Nanobody edits against a DUF6966 domain-containing protein

The starting design is a nanobody that sits on a DUF6966 domain-containing protein from Alteromonadales, mainly through its CDR3 loop.

Target sequence: MFDDMLSEMIELLKKSGNEHWTNWFQIAYDFNQSGKASESYRKVLGAYGGMGSFNDVFWNLPETEFARLEYLKGEIWNYAKANV

Starting nanobody: QVQLVESGGGSVQAGGSLRLSCAASGTTFPLQTGGWFRQAPGKEREGVAALSSGFGRIYYADSVKGRFTVSLDNAKNTVYLQMNSLKPEDTALYYCAAAWYFSLRVELEGVYNYWGQGTQVTVSA

In silico complex, binder last:
């Protein structure tokens, strides 16, 4: 489910030490838990952009967890894009 | 729902060429990252070639540089692998993989959201 994927990605973001993106997705998660699904999707999609955005970060994580975060990045984008 | 279907595999003599295609179906959004992995008998699966279109990020294994070219056609949601100057060592089951969004680490198997079933490439001496 979308909130399970968000929760898992937030834990990886916390482990990476990236406070900016951790807080960003925590806000999106809180919207979802408050029944504000559209606001959650829009907040999520706001992270996906060009250079200097969520998608060009080299995470401070071991290789397996790096790949897992990138996998979740794709799954979360697809879900939010399909439902916004 | 999303499915990747490889085509273009087959048998060829050393020095020959093949072009693999991998078409994505079951989606209204283009896939942004695509790649090819291969597994030879008795070996672990390895990355061959991959790219992420938004960043210009392209990966080739050292063993295929200069001979193979990967490309992604977002309009057709299709990943291609042009294989030239084929060698017996290129004999393997070739898998297409794709991901929804851009990635800096396109060589990592765990990045990919979808995988094809594989297409056999056999190169005779």
């Amino acid at each position: 489910m979308f909130d399970d994927m968000l929760s898992e990605m937030i834990e990886l973001l916390k482990k990476s030490g990236n406070e900016h993106w951790t807080n960003w997705f925590q806000i999106a998660y809180d919207f979802n838990q408050s029944g504000k699904a559209s606001e959650s999707y829009r907040k999520v999609l706001g992270a996906y952009g060009g250079m200097g955005s969520f998608n060009d970060v080299f995470w401070n994580l071991p290789e397996t967890e790096f790949a897992r975060l990138e996998y979740l990045k794709g799954e979360i984008w697809n879900y939010a894009k399909a439902n916004v | 729902q999303v499915q990747l279907v490889e085509s273009g595999g087959g048998s060829v003599q050393a020095g020959g060429s093949l072009r693999l295609s991998c078409a994505a179906s079951g989606t209204t959004f283009p896939l942004q990252t695509g790649g090819w992995f291969r597994q030879a008998p008795g070996k672990e699966r390895e990355g061959v070639a991959a790219l992420s279109s938004g960043f210009g990020r392209i990966y080739y294994a050292d063993s295929v540089k200069g001979r193979f070219t990967v490309s992604l056609d977002n309009a057709k949601n299709t990943v291609y692998l042009q294989m030239n100057s084929l060698k017996p060592e290129d004999t393997a089951l070739y898998y297409c993989a794709a991901a929804w969004y851009f990635s800096l680490r396109v060589e990592l198997e765990g990045v990919y959201n979808y995988w094809g079933q594989g297409t056999q490439v056999t190169v005779s001496a």

Residues are numbered sequentially along each chain, not by an antibody scheme. The binder's CDR3 lies along a helical stretch of the target, from Glu63 to Asn78, and reaches the target's loop residues Tyr48, Asn55, Asp56 and Phe58. Binder Phe29 in CDR1 and Phe55 in CDR2 add further contacts. All structures and outcomes here are computed by a model that judges predicted interfaces, and none is measured. Each variant is made from the best design so far, the incumbent, and compared with it.

1. Q: Binder Phe55 rests against target Asn55 and Asp56. What follows from changing phenylalanine 55 to leucine? A: The edit is predicted to be harmless, with no real gain, so the starting design stays. Leu55 only grazes target Met51, Asn55 and Asp56, and binder Phe29 loses touch with target Ala82. The ring at 55 seems to contribute little.

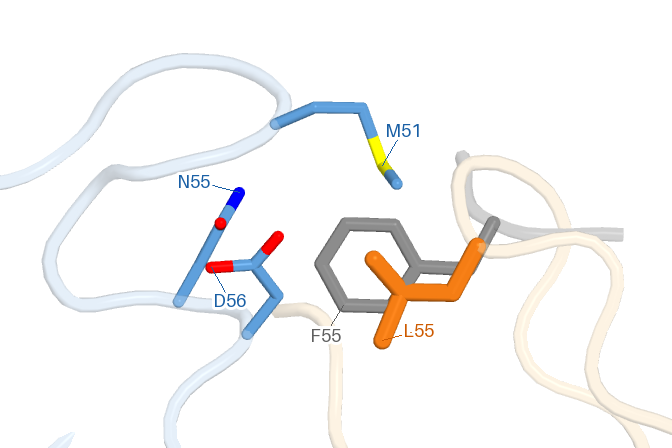
Phenylalanine 55 to leucine beside target Met51, Asn55 and Asp56, with the old side chain gray, the new one orange and target residues blue. Only one of the repeated predictions is pictured each time, with dashes for its possible hydrogen bonds; the text counts only contacts that most of the models share.

2. Q: In CDR3, Arg105 lies against target Phe58 and Phe66 and forms a salt bridge with Glu63. How does arginine 105 to glutamate fare? A: It is expected to be a much weaker binder, and the model cannot place it reliably. The edit probably turns attraction to target Glu63 into repulsion.

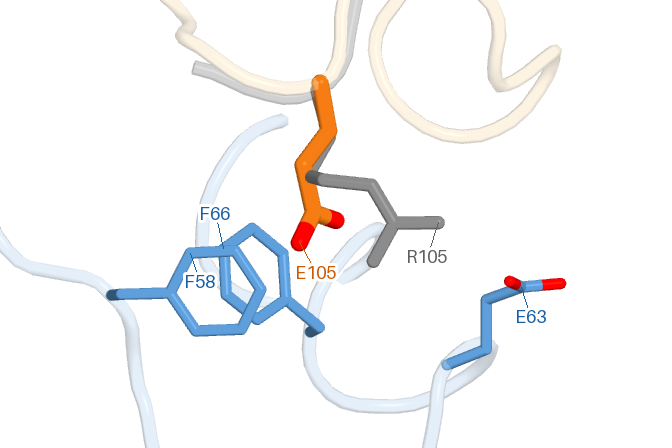
Arginine 105 to glutamate, overlaid on the earlier pose, with target Phe58, Glu63 and Phe66.

3. Q: Leu108 in CDR3 contacts target Glu63 and Ala67. What does leucine 108 to glycine do? A: The modelled interface deteriorates sharply, leaving no trustworthy pose. Glycine has no side chain to cover the target helix and may also loosen the binder's loop.

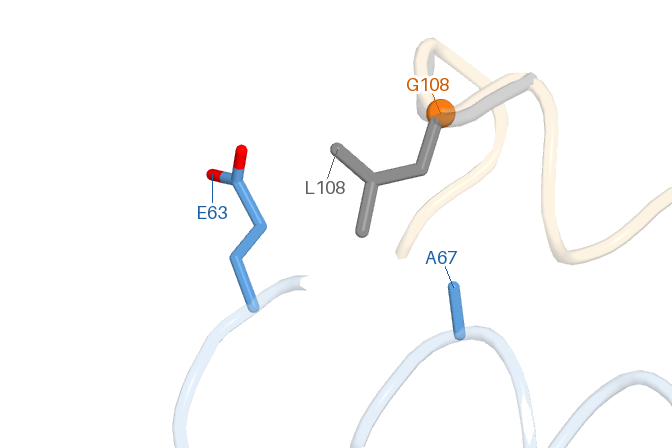
Leucine 108 to glycine, overlaid on the earlier pose, with target Glu63 and Ala67.

4. Q: Phe102 in CDR3 makes a backbone hydrogen bond to target Lys73. What comes of phenylalanine 102 to tyrosine? A: This is predicted to be helpful, and the variant becomes the incumbent. Tyr102 keeps the bond and now leans on target Asn55, although binder Phe55 loses contact with target Asp56. The longer, more polar side chain plausibly suits this polar target loop.

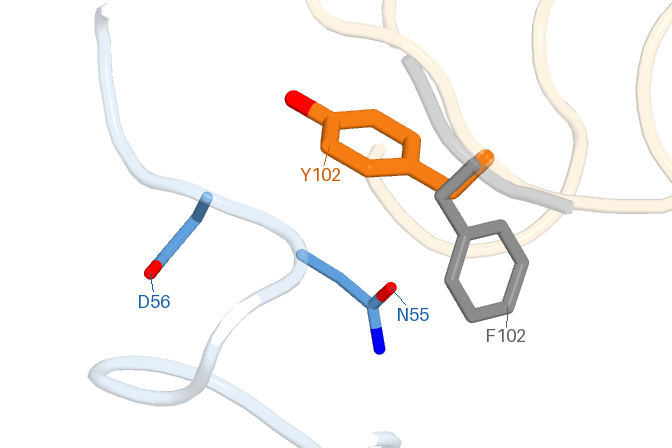
Phenylalanine 102 to tyrosine near target Asn55 and Asp56.

5. Q: Binder Phe29 sits against target Trp77, Lys81 and Ala82. How does phenylalanine 29 to aspartate compare? A: It is a far poorer predicted binder, with no dependable placement. A short, charged group likely cannot replace a ring against target Trp77, even with Lys81 nearby.

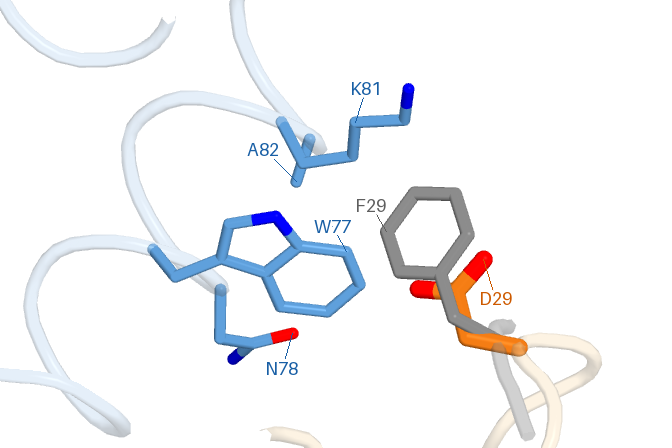
Phenylalanine 29 to aspartate, overlaid on the earlier pose, with target Trp77, Lys81 and Ala82.

6. Q: At that same contact with target Trp77, Lys81 and Ala82, what about phenylalanine 29 to glutamate? A: It is greatly inferior by the score, and its pose is also uncertain. Extra reach does not rescue an acid, suggesting that this patch prefers nonpolar cover to a partner for the lysine.

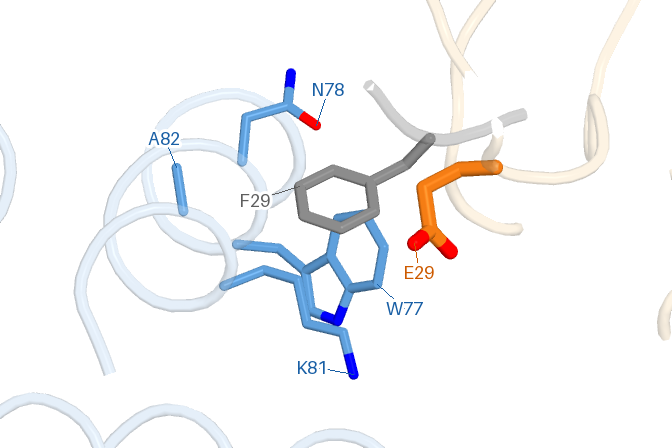
Phenylalanine 29 to glutamate near target Trp77, Lys81 and Ala82.

7. Q: In CDR3, Leu104 touches target Asp56 and Phe58, while Asn113 rests on target Tyr71 and hydrogen bonds to its backbone and to Glu75. What happens with leucine 104 to tyrosine plus asparagine 113 to tyrosine? A: The pair is predicted to be very harmful, and no convincing pose emerges. Both edits add bulk, and one removes a hydrogen-bonding amide, but this variant cannot separate their effects.

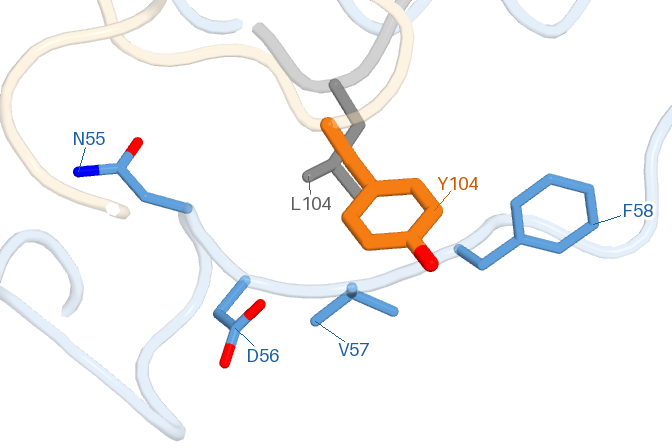
Leucine 104 to tyrosine near target Asp56, Val57 and Phe58.

8. Q: Gly110 in CDR3 only brushes target Ala67 and Tyr71, and Asn113 bonds to target Tyr71 and Glu75. What results from glycine 110 to serine with asparagine 113 to tyrosine? A: A much weaker binder is expected, again without a reliable pose. Suspicion falls on Tyr113, shared with the previous variant, though serine could also strain the loop.

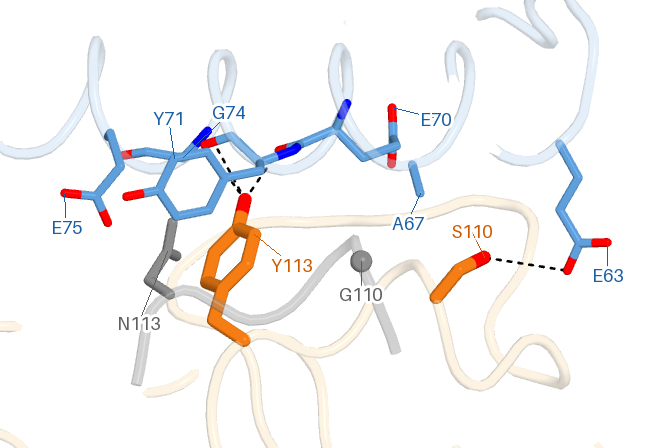
Asparagine 113 to tyrosine and glycine 110 to serine, with target Ala67, Tyr71 and Glu75.

9. Q: Binder Tyr102 touches target Asn55 and bonds through its backbone to Lys73. What is the effect of tyrosine 102 to arginine? A: The score is essentially unchanged, and Tyr102 stays. Arg102 keeps both interactions and adds a salt bridge to target Asp56. The cost of drawing charged groups away from water may cancel that gain.

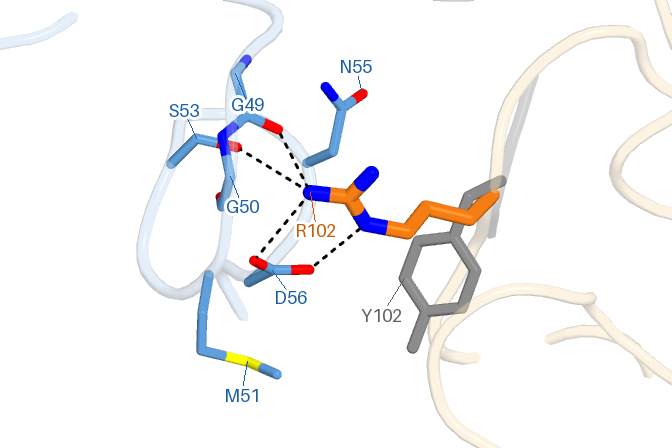
Tyrosine 102 to arginine near target Asn55 and Asp56.

10. Q: Binder Phe29 meets target Trp77, Lys81 and Ala82, and Tyr101 in CDR3 meets target Tyr48, Asn55 and Trp77. How does phenylalanine 29 to tryptophan with tyrosine 101 to tryptophan fare? A: The modelled interface improves, and both edits pass into the new incumbent. Trp101 keeps the same partners, while Trp29 touches only target Trp77 in this model. Larger rings may cover the aromatic patch more fully, but this comparison cannot credit either edit alone.

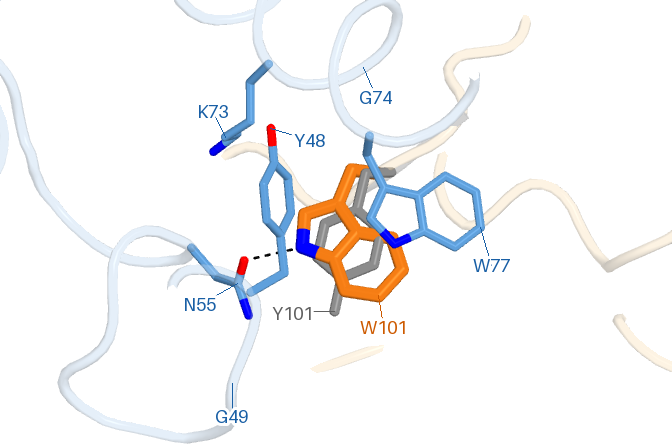
Tyrosine 101 to tryptophan among target Tyr48, Asn55 and Trp77.

11. Q: Binder Asn113 now lies against target Gly74, still bonding to the Tyr71 backbone and to Glu75. What does asparagine 113 to tyrosine do by itself? A: It is predicted to be very harmful, and the model finds no settled pose. A bulky ring probably cannot fit so near the helix or reproduce the amide's bonds. This edit could account for the outcomes of variants 7 and 8, leaving their other edits unjudged.

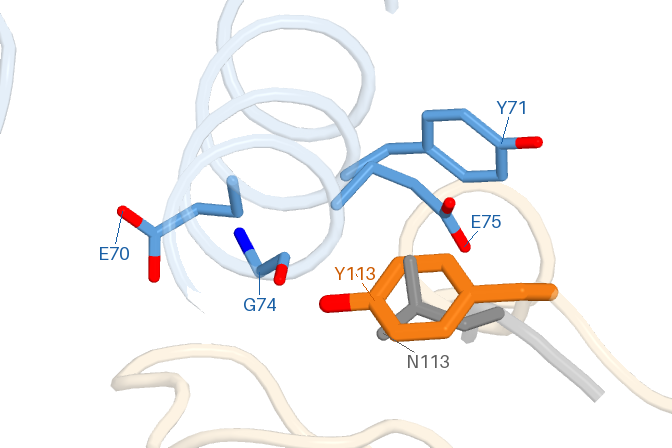
Asparagine 113 to tyrosine near target Tyr71, Gly74 and Glu75.

12. Q: Binder Arg105 contacts target Phe58, Phe66 and its salt-bridge partner Glu63. What follows from arginine 105 to asparagine? A: The variant is a far poorer predicted binder and cannot be placed with confidence. Avoiding a negative charge is apparently not enough, since asparagine lacks both arginine's reach and its positive charge.

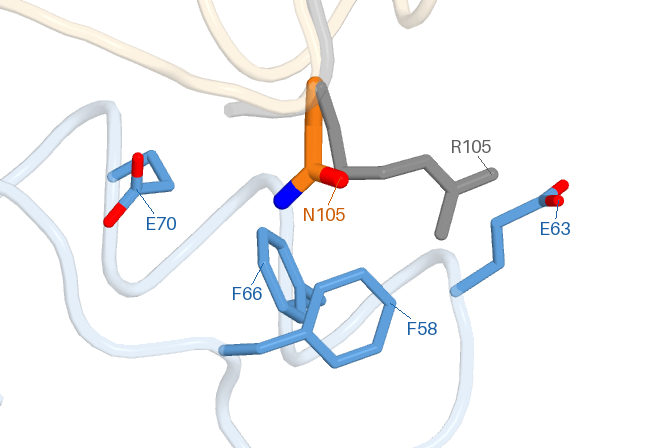
Arginine 105 to asparagine, overlaid on the earlier pose, with target Phe58, Glu63 and Phe66.

13. Q: In the incumbent, Leu104 touches target Phe58. How does leucine 104 to phenylalanine compare? A: It is expected to be a stronger binder and takes over as incumbent. Phe104 spreads across target Asp56, Val57 and Phe58, so the broad ring likely fills space that leucine leaves open.

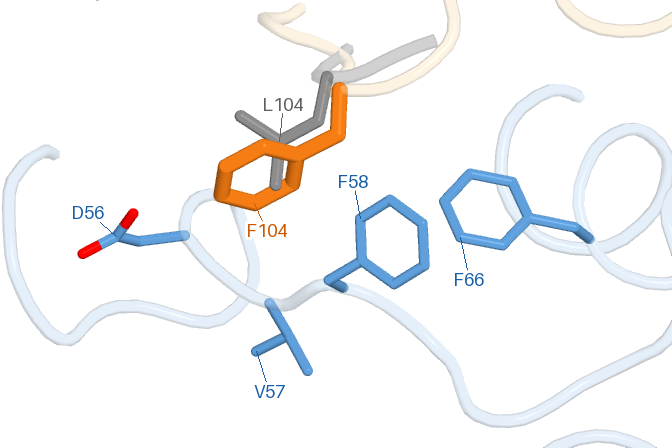
Leucine 104 to phenylalanine with target Asp56, Val57 and Phe58.

14. Q: With Arg105 on target Phe58 and Phe66 and paired with Glu63, what does arginine 105 to isoleucine do? A: The variant is inferior by the score, though less severely than the glutamate and asparagine versions. Ile105 keeps contact with target Phe66 but loses Phe58 and the salt bridge. Nonpolar packing seems to supply only part of what arginine offers.

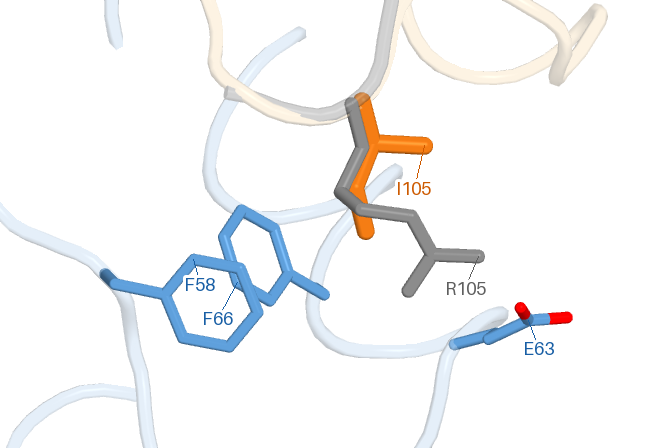
Arginine 105 to isoleucine near target Phe58, Glu63 and Phe66.

15. Q: Trp100 in CDR3 covers target Gly74, Trp77 and Asn78. What comes of tryptophan 100 to phenylalanine? A: The modelled interface deteriorates, so Trp100 stays. Phe100 keeps the same partners, but binder Trp29 loses a contact it has in the incumbent, with target Lys81. The smaller ring may cover the helix less well and give its neighbour less support.

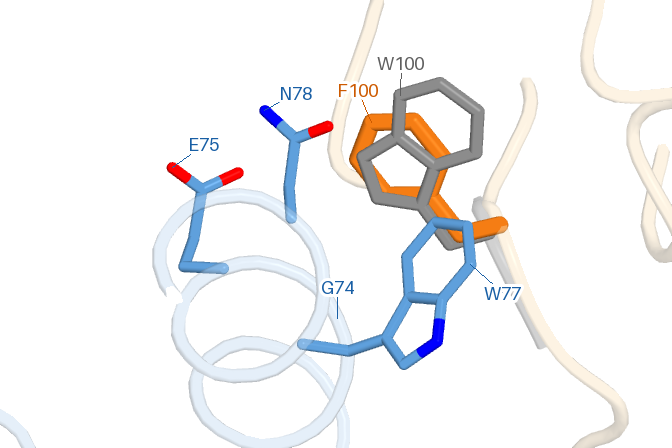
Tryptophan 100 to phenylalanine against target Gly74, Trp77 and Asn78.

16. Q: Binder Tyr102 engages target Asn55 and Lys73, and binder Asn113 engages target Tyr71, Gly74 and Glu75. What happens with tyrosine 102 to leucine plus asparagine 113 to phenylalanine? A: A much weaker binder is expected, with no credible pose. Another ring at 113 is the likely cause, given variant 11, but neither edit is tested alone.

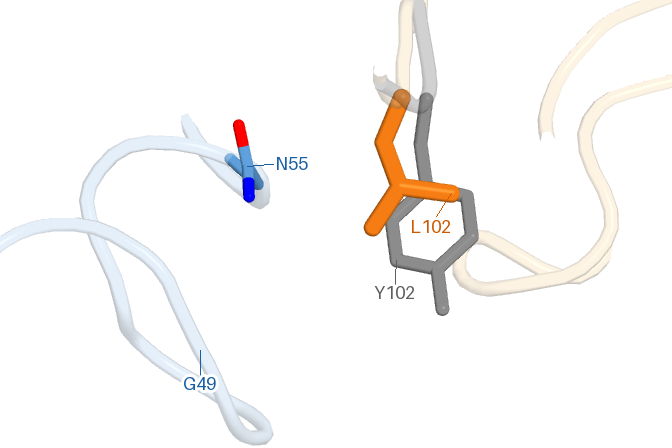
Tyrosine 102 to leucine near target Gly49 and Asn55.

17. Q: Binder Trp101 nestles against target Tyr48, Asn55 and Trp77. What is the effect of tryptophan 101 to tyrosine, the starting residue? A: The reversal is predicted to be very harmful. Tyr101 keeps those partners and even adds a hydrogen bond to target Trp77, so the contacts do not explain the drop. Trp101 evidently matters in this incumbent, perhaps for its wider ring, while the separate value of Trp29 remains unknown.

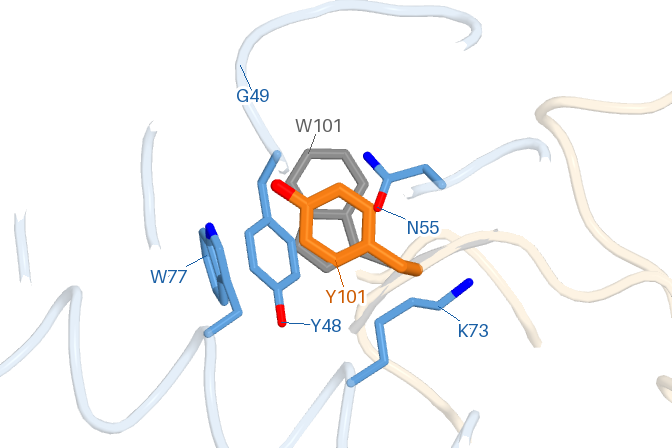
Tryptophan 101 to tyrosine among target Tyr48, Asn55 and Trp77.

18. Q: Binder Tyr102 still contacts target Asn55 and bonds to Lys73. How does tyrosine 102 to tryptophan fare? A: The edit is predicted to be harmless but no advance, and Tyr102 stays. Trp102 retains both interactions and also reaches target Gly50. Tyrosine, arginine and tryptophan all touch target Asn55, which may be why they perform alike.

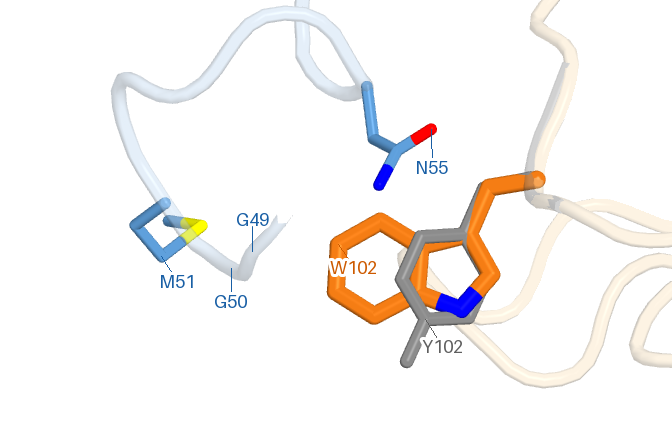
Tyrosine 102 to tryptophan near target Gly50 and Asn55.

19. Q: Binder Arg105 spans target Phe58 and Phe66 and pairs with Glu63. What results from arginine 105 to histidine? A: It is a far poorer predicted binder, lacking a reliable pose. Histidine is shorter and mostly uncharged at neutral pH, so it probably cannot sustain the salt bridge.

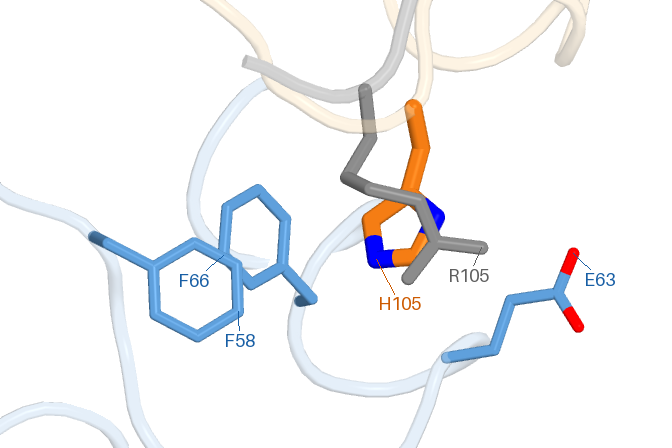
Arginine 105 to histidine near target Phe58, Glu63 and Phe66.

The best design overall is variant 13, which carries phenylalanine 29 to tryptophan, tyrosine 101 to tryptophan, phenylalanine 102 to tyrosine and leucine 104 to phenylalanine. It is a far better predicted binder than the start, and its interface is modelled with confidence.

Final nanobody: QVQLVESGGGSVQAGGSLRLSCAASGTTWPLQTGGWFRQAPGKEREGVAALSSGFGRIYYADSVKGRFTVSLDNAKNTVYLQMNSLKPEDTALYYCAAAWWYSFRVELEGVYNYWGQGTQVTVSA

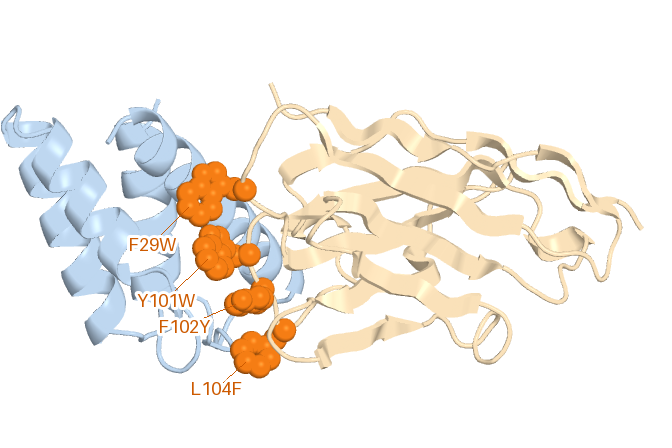
The whole final complex, with the target pale blue, the binder pale orange and side chains that differ from the start as orange spheres.

Against this target, the predictions favor large aromatic side chains around target Trp77: tryptophan at binder positions 100 and 101, and a ring at 29. They favor phenylalanine at binder 104 over target Asp56, Val57 and Phe58, and leucine at 108 against the helix. Two polar anchors appear essential: binder Arg105, which combines packing with a salt bridge to target Glu63, and binder Asn113, which bonds to target Tyr71 and Glu75. Binder position 102 accepts tyrosine, arginine or tryptophan, and 55 tolerates leucine. Binder Ser103 and Val111 also meet target Glu70 but are untested.

The predictions argue against acids at binder 29, smaller rings at 100 or 101, glycine at 108, rings at 113 and every replacement tried for Arg105. An added salt bridge or hydrogen bond does not by itself make a better predicted binder.